Minibinder variants against protease synthase and sporulation protein PAI 2

The target is the bacterial protease synthase and sporulation protein PAI 2.

Target sequence: MYIPKHFEPDDQAAQFFLDAINSGHLVTNSTSGLASTFIPVLYRTASKSIVGHLARGNPQWSLATAQEALFITTVNDAYISPSWYASKQLHGKVVPTWDYMIAHVYGDLIIHDDVDWLRAQVSALTDKFESARPKPWKLDDAPETYVAAQLKAIVGIEIKVTRLEVSFKMSQNKTNEDLDGVIEGLMQEGKRAISEQVKQLRPAPRLPTN

Starting binder sequence: GRVAAMVEKARKMLKKALARAKARGNFFRSFAILLLLQRLREIAEKGNDDDEDDMAELQDIENWVKFIEKEDQ

Co-folded model of the target and the binder:
């Protein structure tokens, strides 16, 4: 099966992908140059937005001059040794590479300094990451005066998504024999997540089987 | 025509595979299937075309879906 290296997902595929991202780098432009901050995020389907927050003391939100922001997320990446390829033993025509899945999310930056917005965003983010726990912690578990003080220390960010570009290289162009070596090599280095990604995207054999 | 029939066959196979991949928590396979469903819509919107590249792509999609369904057994 052919999967392009670069693509712009439609609304359905974009929603599926964006619902799964958890964090990345917020990149903004200002008269002082580029700024970047690593932040946790959520995707909001109704507004087609990535939402998160910054520390109020981080000047990135107040110095940003361009309407457009870029959010960069790396889902996974790893070095692929040519020693893992069956082809090394067969003919030796192998070189090292990297496997990766990355996304660039472009959109219009909106700054939120509204306590109700901030509380909702922080609560939703917490609930997402607590939902699988046996006793999910909730924002309401903390003292209200403490939470209110913490919310004053942050500023909300929203990126209304205008363009999503997803790129991935997961050895999908290799023979199944070479892929067996990549999958095993990654597992032996403790790279289980990306090994599973390679396995999930394995191409059909060149000669069809019934 | 011929393109429409192949698109509908592939679409049915992909939707079944998507449900399985989602149920198993196979995020990357699910995402790949959604991208292929997007591609099928693009081919269908292009219309009743004897484009050999589109026909080969439809066959590749069908082959892959058959392969992953067999592998899951």

All structures and binding effects described here are predicted by computation, and none is measured.

Trial 1 changes E to K at position 71, in the binder's third helix, and scores about level with the starting design. E71 only grazes target R202, and the lysine has no stable contact, so charge seems to matter little here. The starting design remains the template, meaning the best design so far, on which each trial is built and against which it is judged.

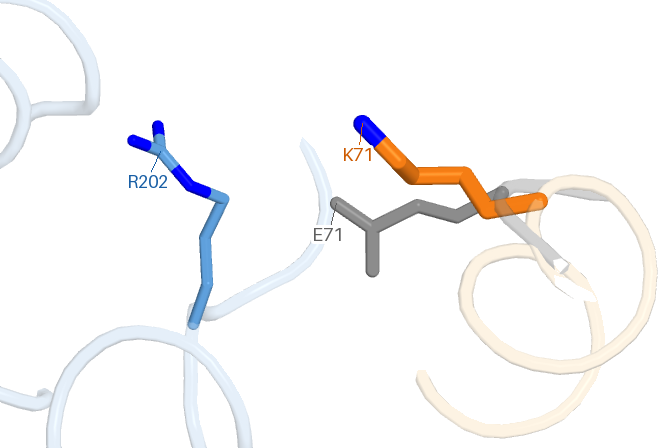
E to K at binder position 71 near target R202, with the old side chain in gray, the new one in orange and the target in blue. Dashes in these pictures mark polar contacts in a single prediction; the text goes by what most predictions agree on, which may be fewer bonds.

Trial 2, L to W at position 35 in the second helix, is predicted to impair binding. L35 rests against target F7 and P9. The tryptophan keeps F7 and reaches target R206, L207 and P208, but both it and binder F31 lose P9. The large ring may disturb the local fit, and L35 stays.

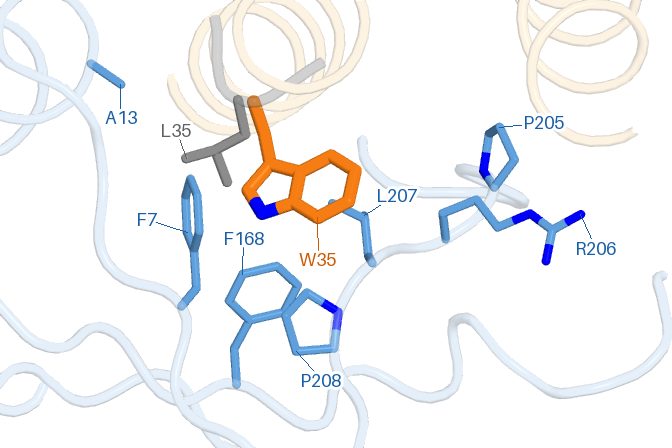
L to W at binder position 35, with target F7, R206, L207 and P208.

In trial 3, R to Y at position 41 in the second helix leaves predicted affinity about the same. The salt bridge to target D10 disappears and the tyrosine finds no lasting partner, while binder F28 gains contact with target L201. The salt bridge appears dispensable. The template is unchanged.

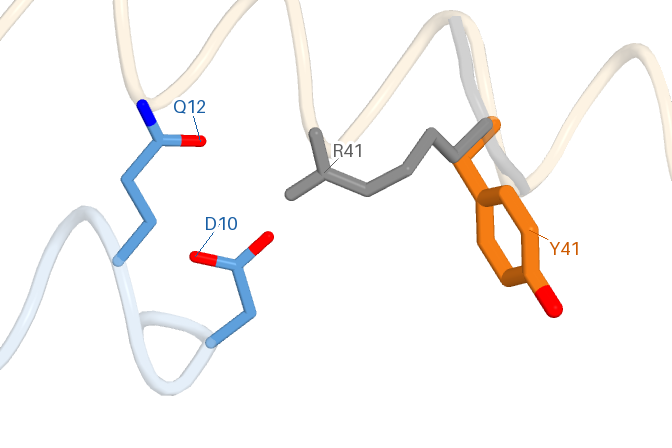
R to Y at binder position 41, with target D10 and Q12.

Trial 4 substitutes L to V at position 35 and is computed to be neutral. Valine still meets target F7 but no longer reaches P9. A smaller aliphatic side chain seems adequate beside this nonpolar patch, though the template keeps leucine.

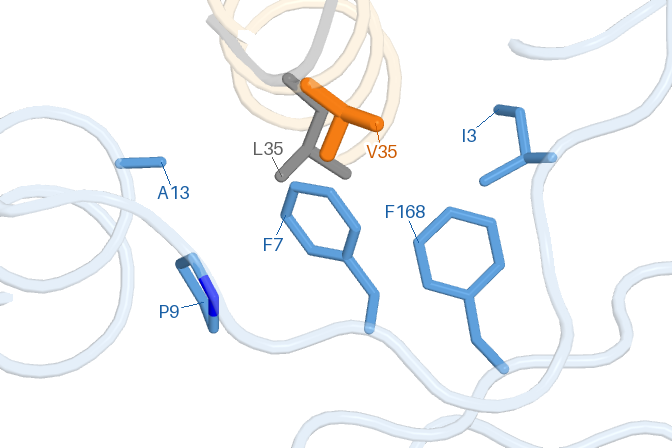
L to V at binder position 35, with target F7, P9 and their neighbors.

With trial 5, F to L at position 31 in the second helix, predicted affinity falls. F31 sits among target P9, A13, F16, F17, M101 and V166. Leucine retains only F16 of these, touching target F168 and L201 instead. Binder A32 gains target L201, but binder F28 loses target V75 and binder F67 loses target P205. The aromatic ring probably fills this hydrophobic pocket better, and it is retained.

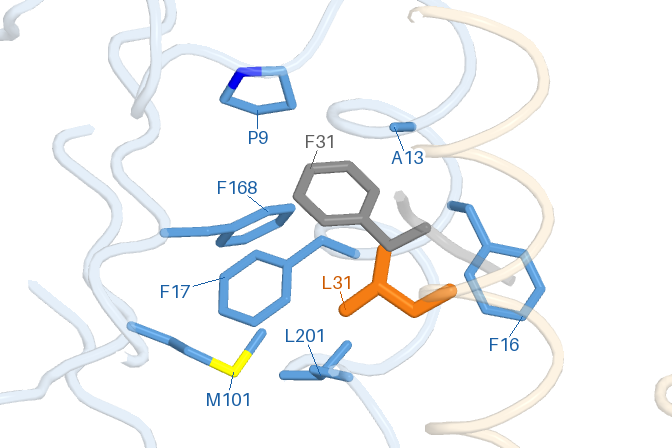
F to L at binder position 31, among target P9, A13, F16, F17, M101, F168 and L201.

Trial 6, N to K at position 26 in the loop before the second helix, scores about even with the template. Both side chains lie against target Q200, and the added charge finds no new partner. Binder F28 picks up target L201 without evident benefit, and N26 stays.

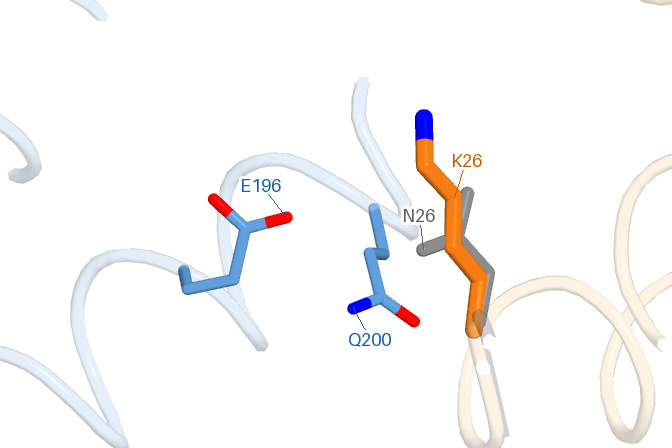
N to K at binder position 26, with target E196 and Q200.

Trial 7 changes R to Y at position 29 in the second helix and is expected neither to help nor to hurt. R29 leans on target Q200 and hydrogen-bonds with it, whereas tyrosine only brushes it. Those bonds seem to add little net stability, perhaps because water competes for them. The substitution is not kept.

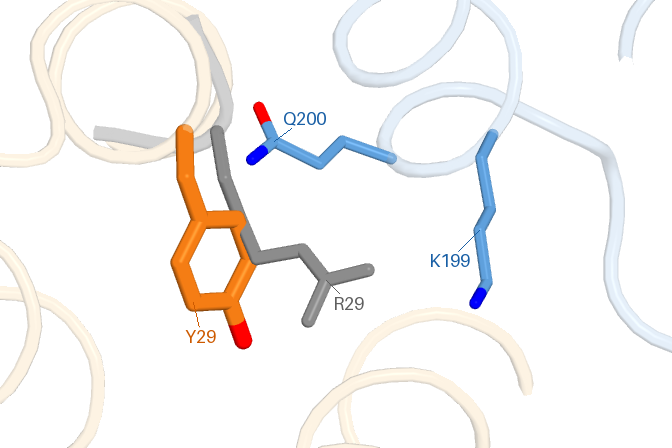
R to Y at binder position 29, with target K199 and Q200.

In trial 8, F to W at position 67 in the third helix makes little difference to predicted binding. F67 lies along the target loop from R202 to P205. Tryptophan holds only R202, while binder D60 meets target P205 and binder F28 meets target L201. The gains may offset the losses, and the template keeps F67.

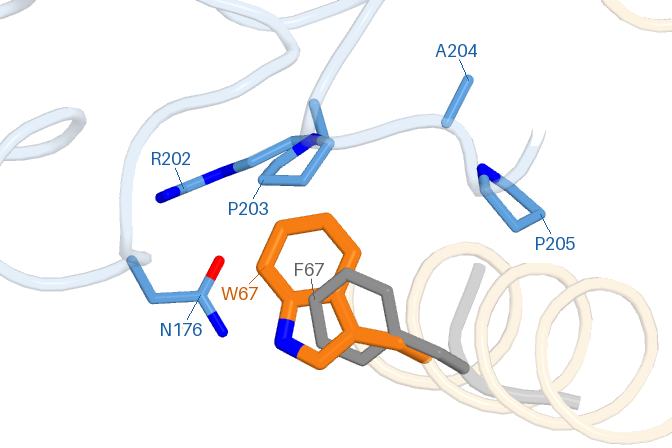
F to W at binder position 67, beside target R202, P203, A204 and P205.

Trial 9, D to N at position 60 in the third helix, is computed to have essentially no effect. Neither residue engages the target consistently, which likely explains why removing the charge is tolerated. D60 remains.

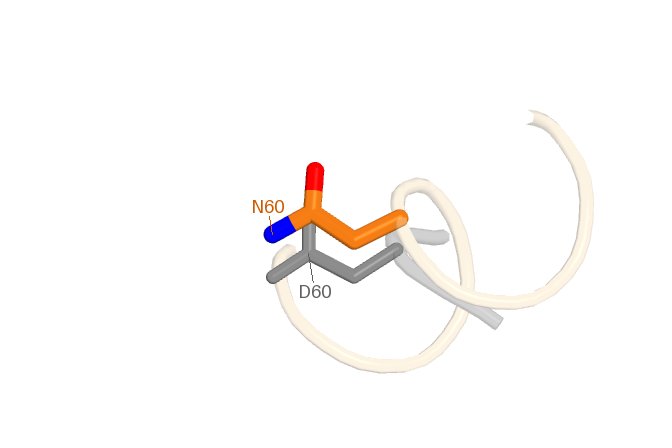
D to N at binder position 60, with no target residue close enough to draw.

Trial 10 substitutes S to T at position 30 in the second helix, and predicted affinity holds steady. Either residue touches target F16, although binder K22 loses its own contact with F16 in the variant. The extra methyl group brings no apparent advantage and is not carried forward.

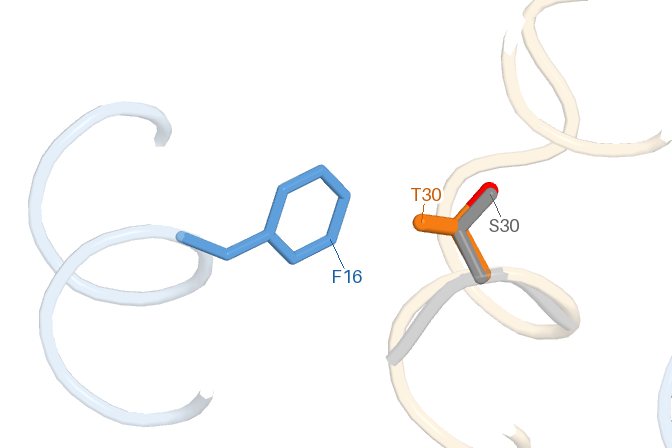
S to T at binder position 30, with target F16.

Trial 11, L to N at position 35, scores far below the template. Leucine contacts target F7 and P9, but the variant cannot be placed reliably on the target, so its contacts are unknown. Asparagine is close to leucine in size, and burying its polar amide against a nonpolar surface is probably costly. Together with the valine and tryptophan results, this suggests a need for a hydrophobic side chain of modest size. L35 stays.

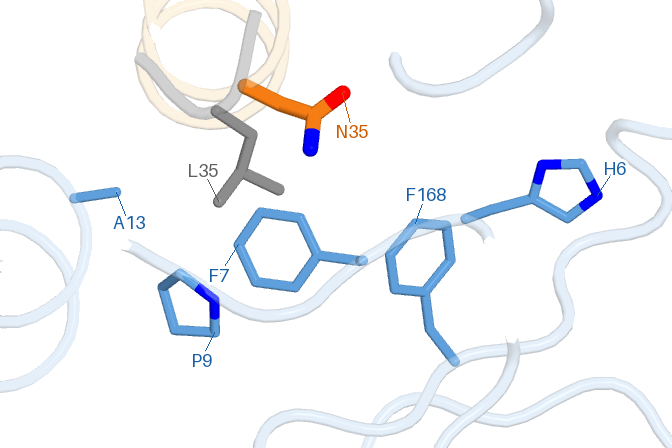
L to N at binder position 35, with target H6, F7, P9, A13 and F168.

Trial 12 changes A to Y at position 32 in the second helix and is predicted to improve binding. Alanine scarcely reaches target L201, while tyrosine settles against target I3, F168 and L201. The ring plausibly covers hydrophobic surface that a methyl group leaves open. This variant becomes the template.

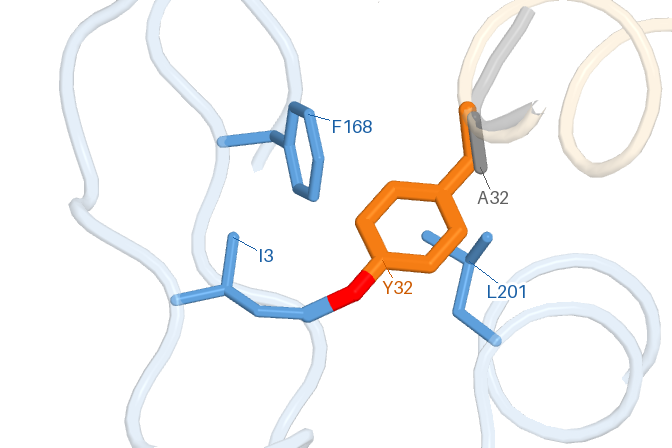
A to Y at binder position 32, with target I3, F168 and L201.

In trial 13, N to Y at position 26 scores above the template. Tyrosine touches target Q200 just as asparagine does, so the contacts alone do not explain the gain. A flat ring may cover the glutamine better than either asparagine or lysine can. The template now carries Y26 and Y32.

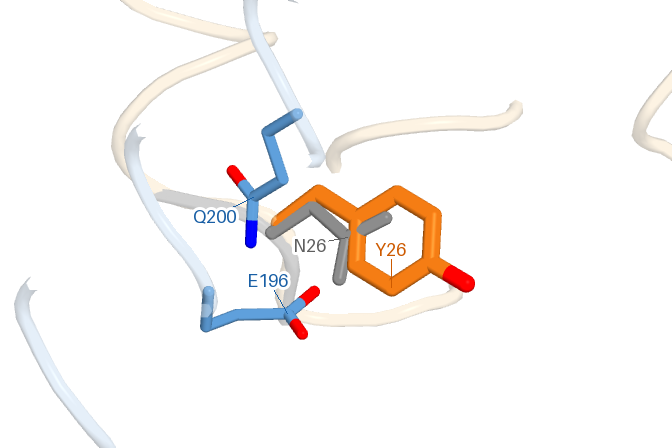
N to Y at binder position 26, with target E196 and Q200.

Trial 14, F to A at position 28 in the second helix, is computed to be favorable. F28 contacts target V75, M101, Q197 and Q200. Alanine sits against target Q197 and L201 and preserves the backbone hydrogen bond to Q200, while binder F31 loses target M101. The reduced contact does not readily account for the result. One possibility is that the phenylalanine is crowded, particularly with binder Y32 a helical turn away. A28 joins the template.

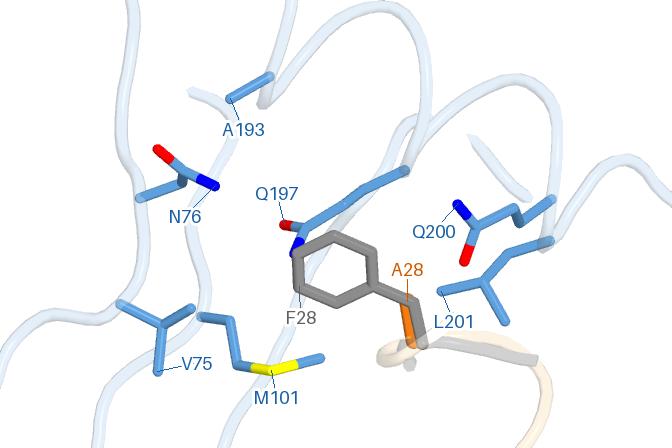
F to A at binder position 28, with target V75, M101, Q197, Q200 and L201.

Trial 15 substitutes R to S at position 29, with no appreciable change in predicted affinity. Serine keeps the contact with target Q200 and the hydrogen bond made by the binder's backbone, but loses arginine's bond to the Q200 backbone. Binder A28 also comes to touch Q200. As with tyrosine, side-chain identity seems unimportant here, and R29 stays.

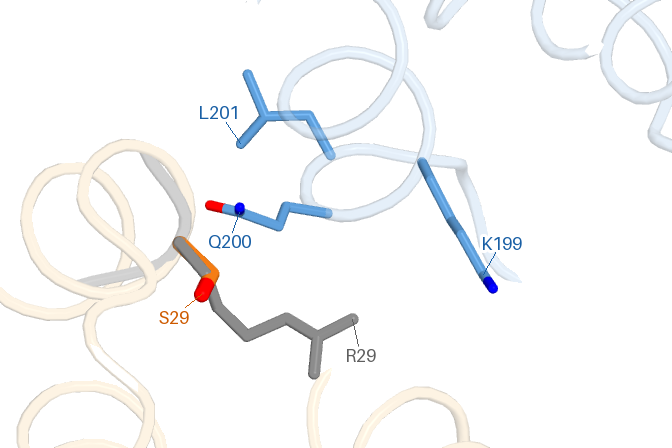
R to S at binder position 29, with target K199, Q200 and L201.

The best design of the series combines N to Y at position 26, F to A at position 28 and A to Y at position 32. In predicted binding it scores far above the starting design.

Final binder sequence: GRVAAMVEKARKMLKKALARAKARGYFARSFYILLLLQRLREIAEKGNDDDEDDMAELQDIENWVKFIEKEDQ

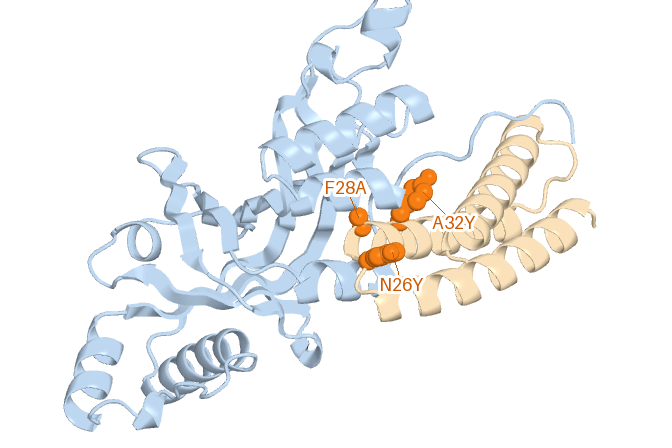
The final complex, with the target in pale blue, the binder in pale orange and the side chains that differ from the start as orange spheres.

Against this target, the predictions favor a hydrophobic face on the binder's second helix. They prefer phenylalanine to leucine at position 31, against target P9, A13, F16, F17 and V166, and tyrosine to alanine at position 32, against target F168 and L201. Position 35 suits a moderate aliphatic residue, leucine or valine, beside target F7. With binder Y32 present, they also favor tyrosine at position 26 next to target Q200. With both tyrosines in place, they favor a small residue, alanine, at position 28, whose backbone still bonds to Q200.

The modelled interface also includes binder F27 and L34 around target F16, binder Q38 bonding to the backbone of target E8 and D10, and binder W64 at target R202 and P203, but no trial tests these positions. Binder positions 29, 30, 41, 60, 67 and 71 tolerate the substitutions tried without a predicted gain. The predictions argue against giving up the ring at position 31, placing a bulky ring at position 35 and, most strongly, putting a polar residue such as asparagine at position 35.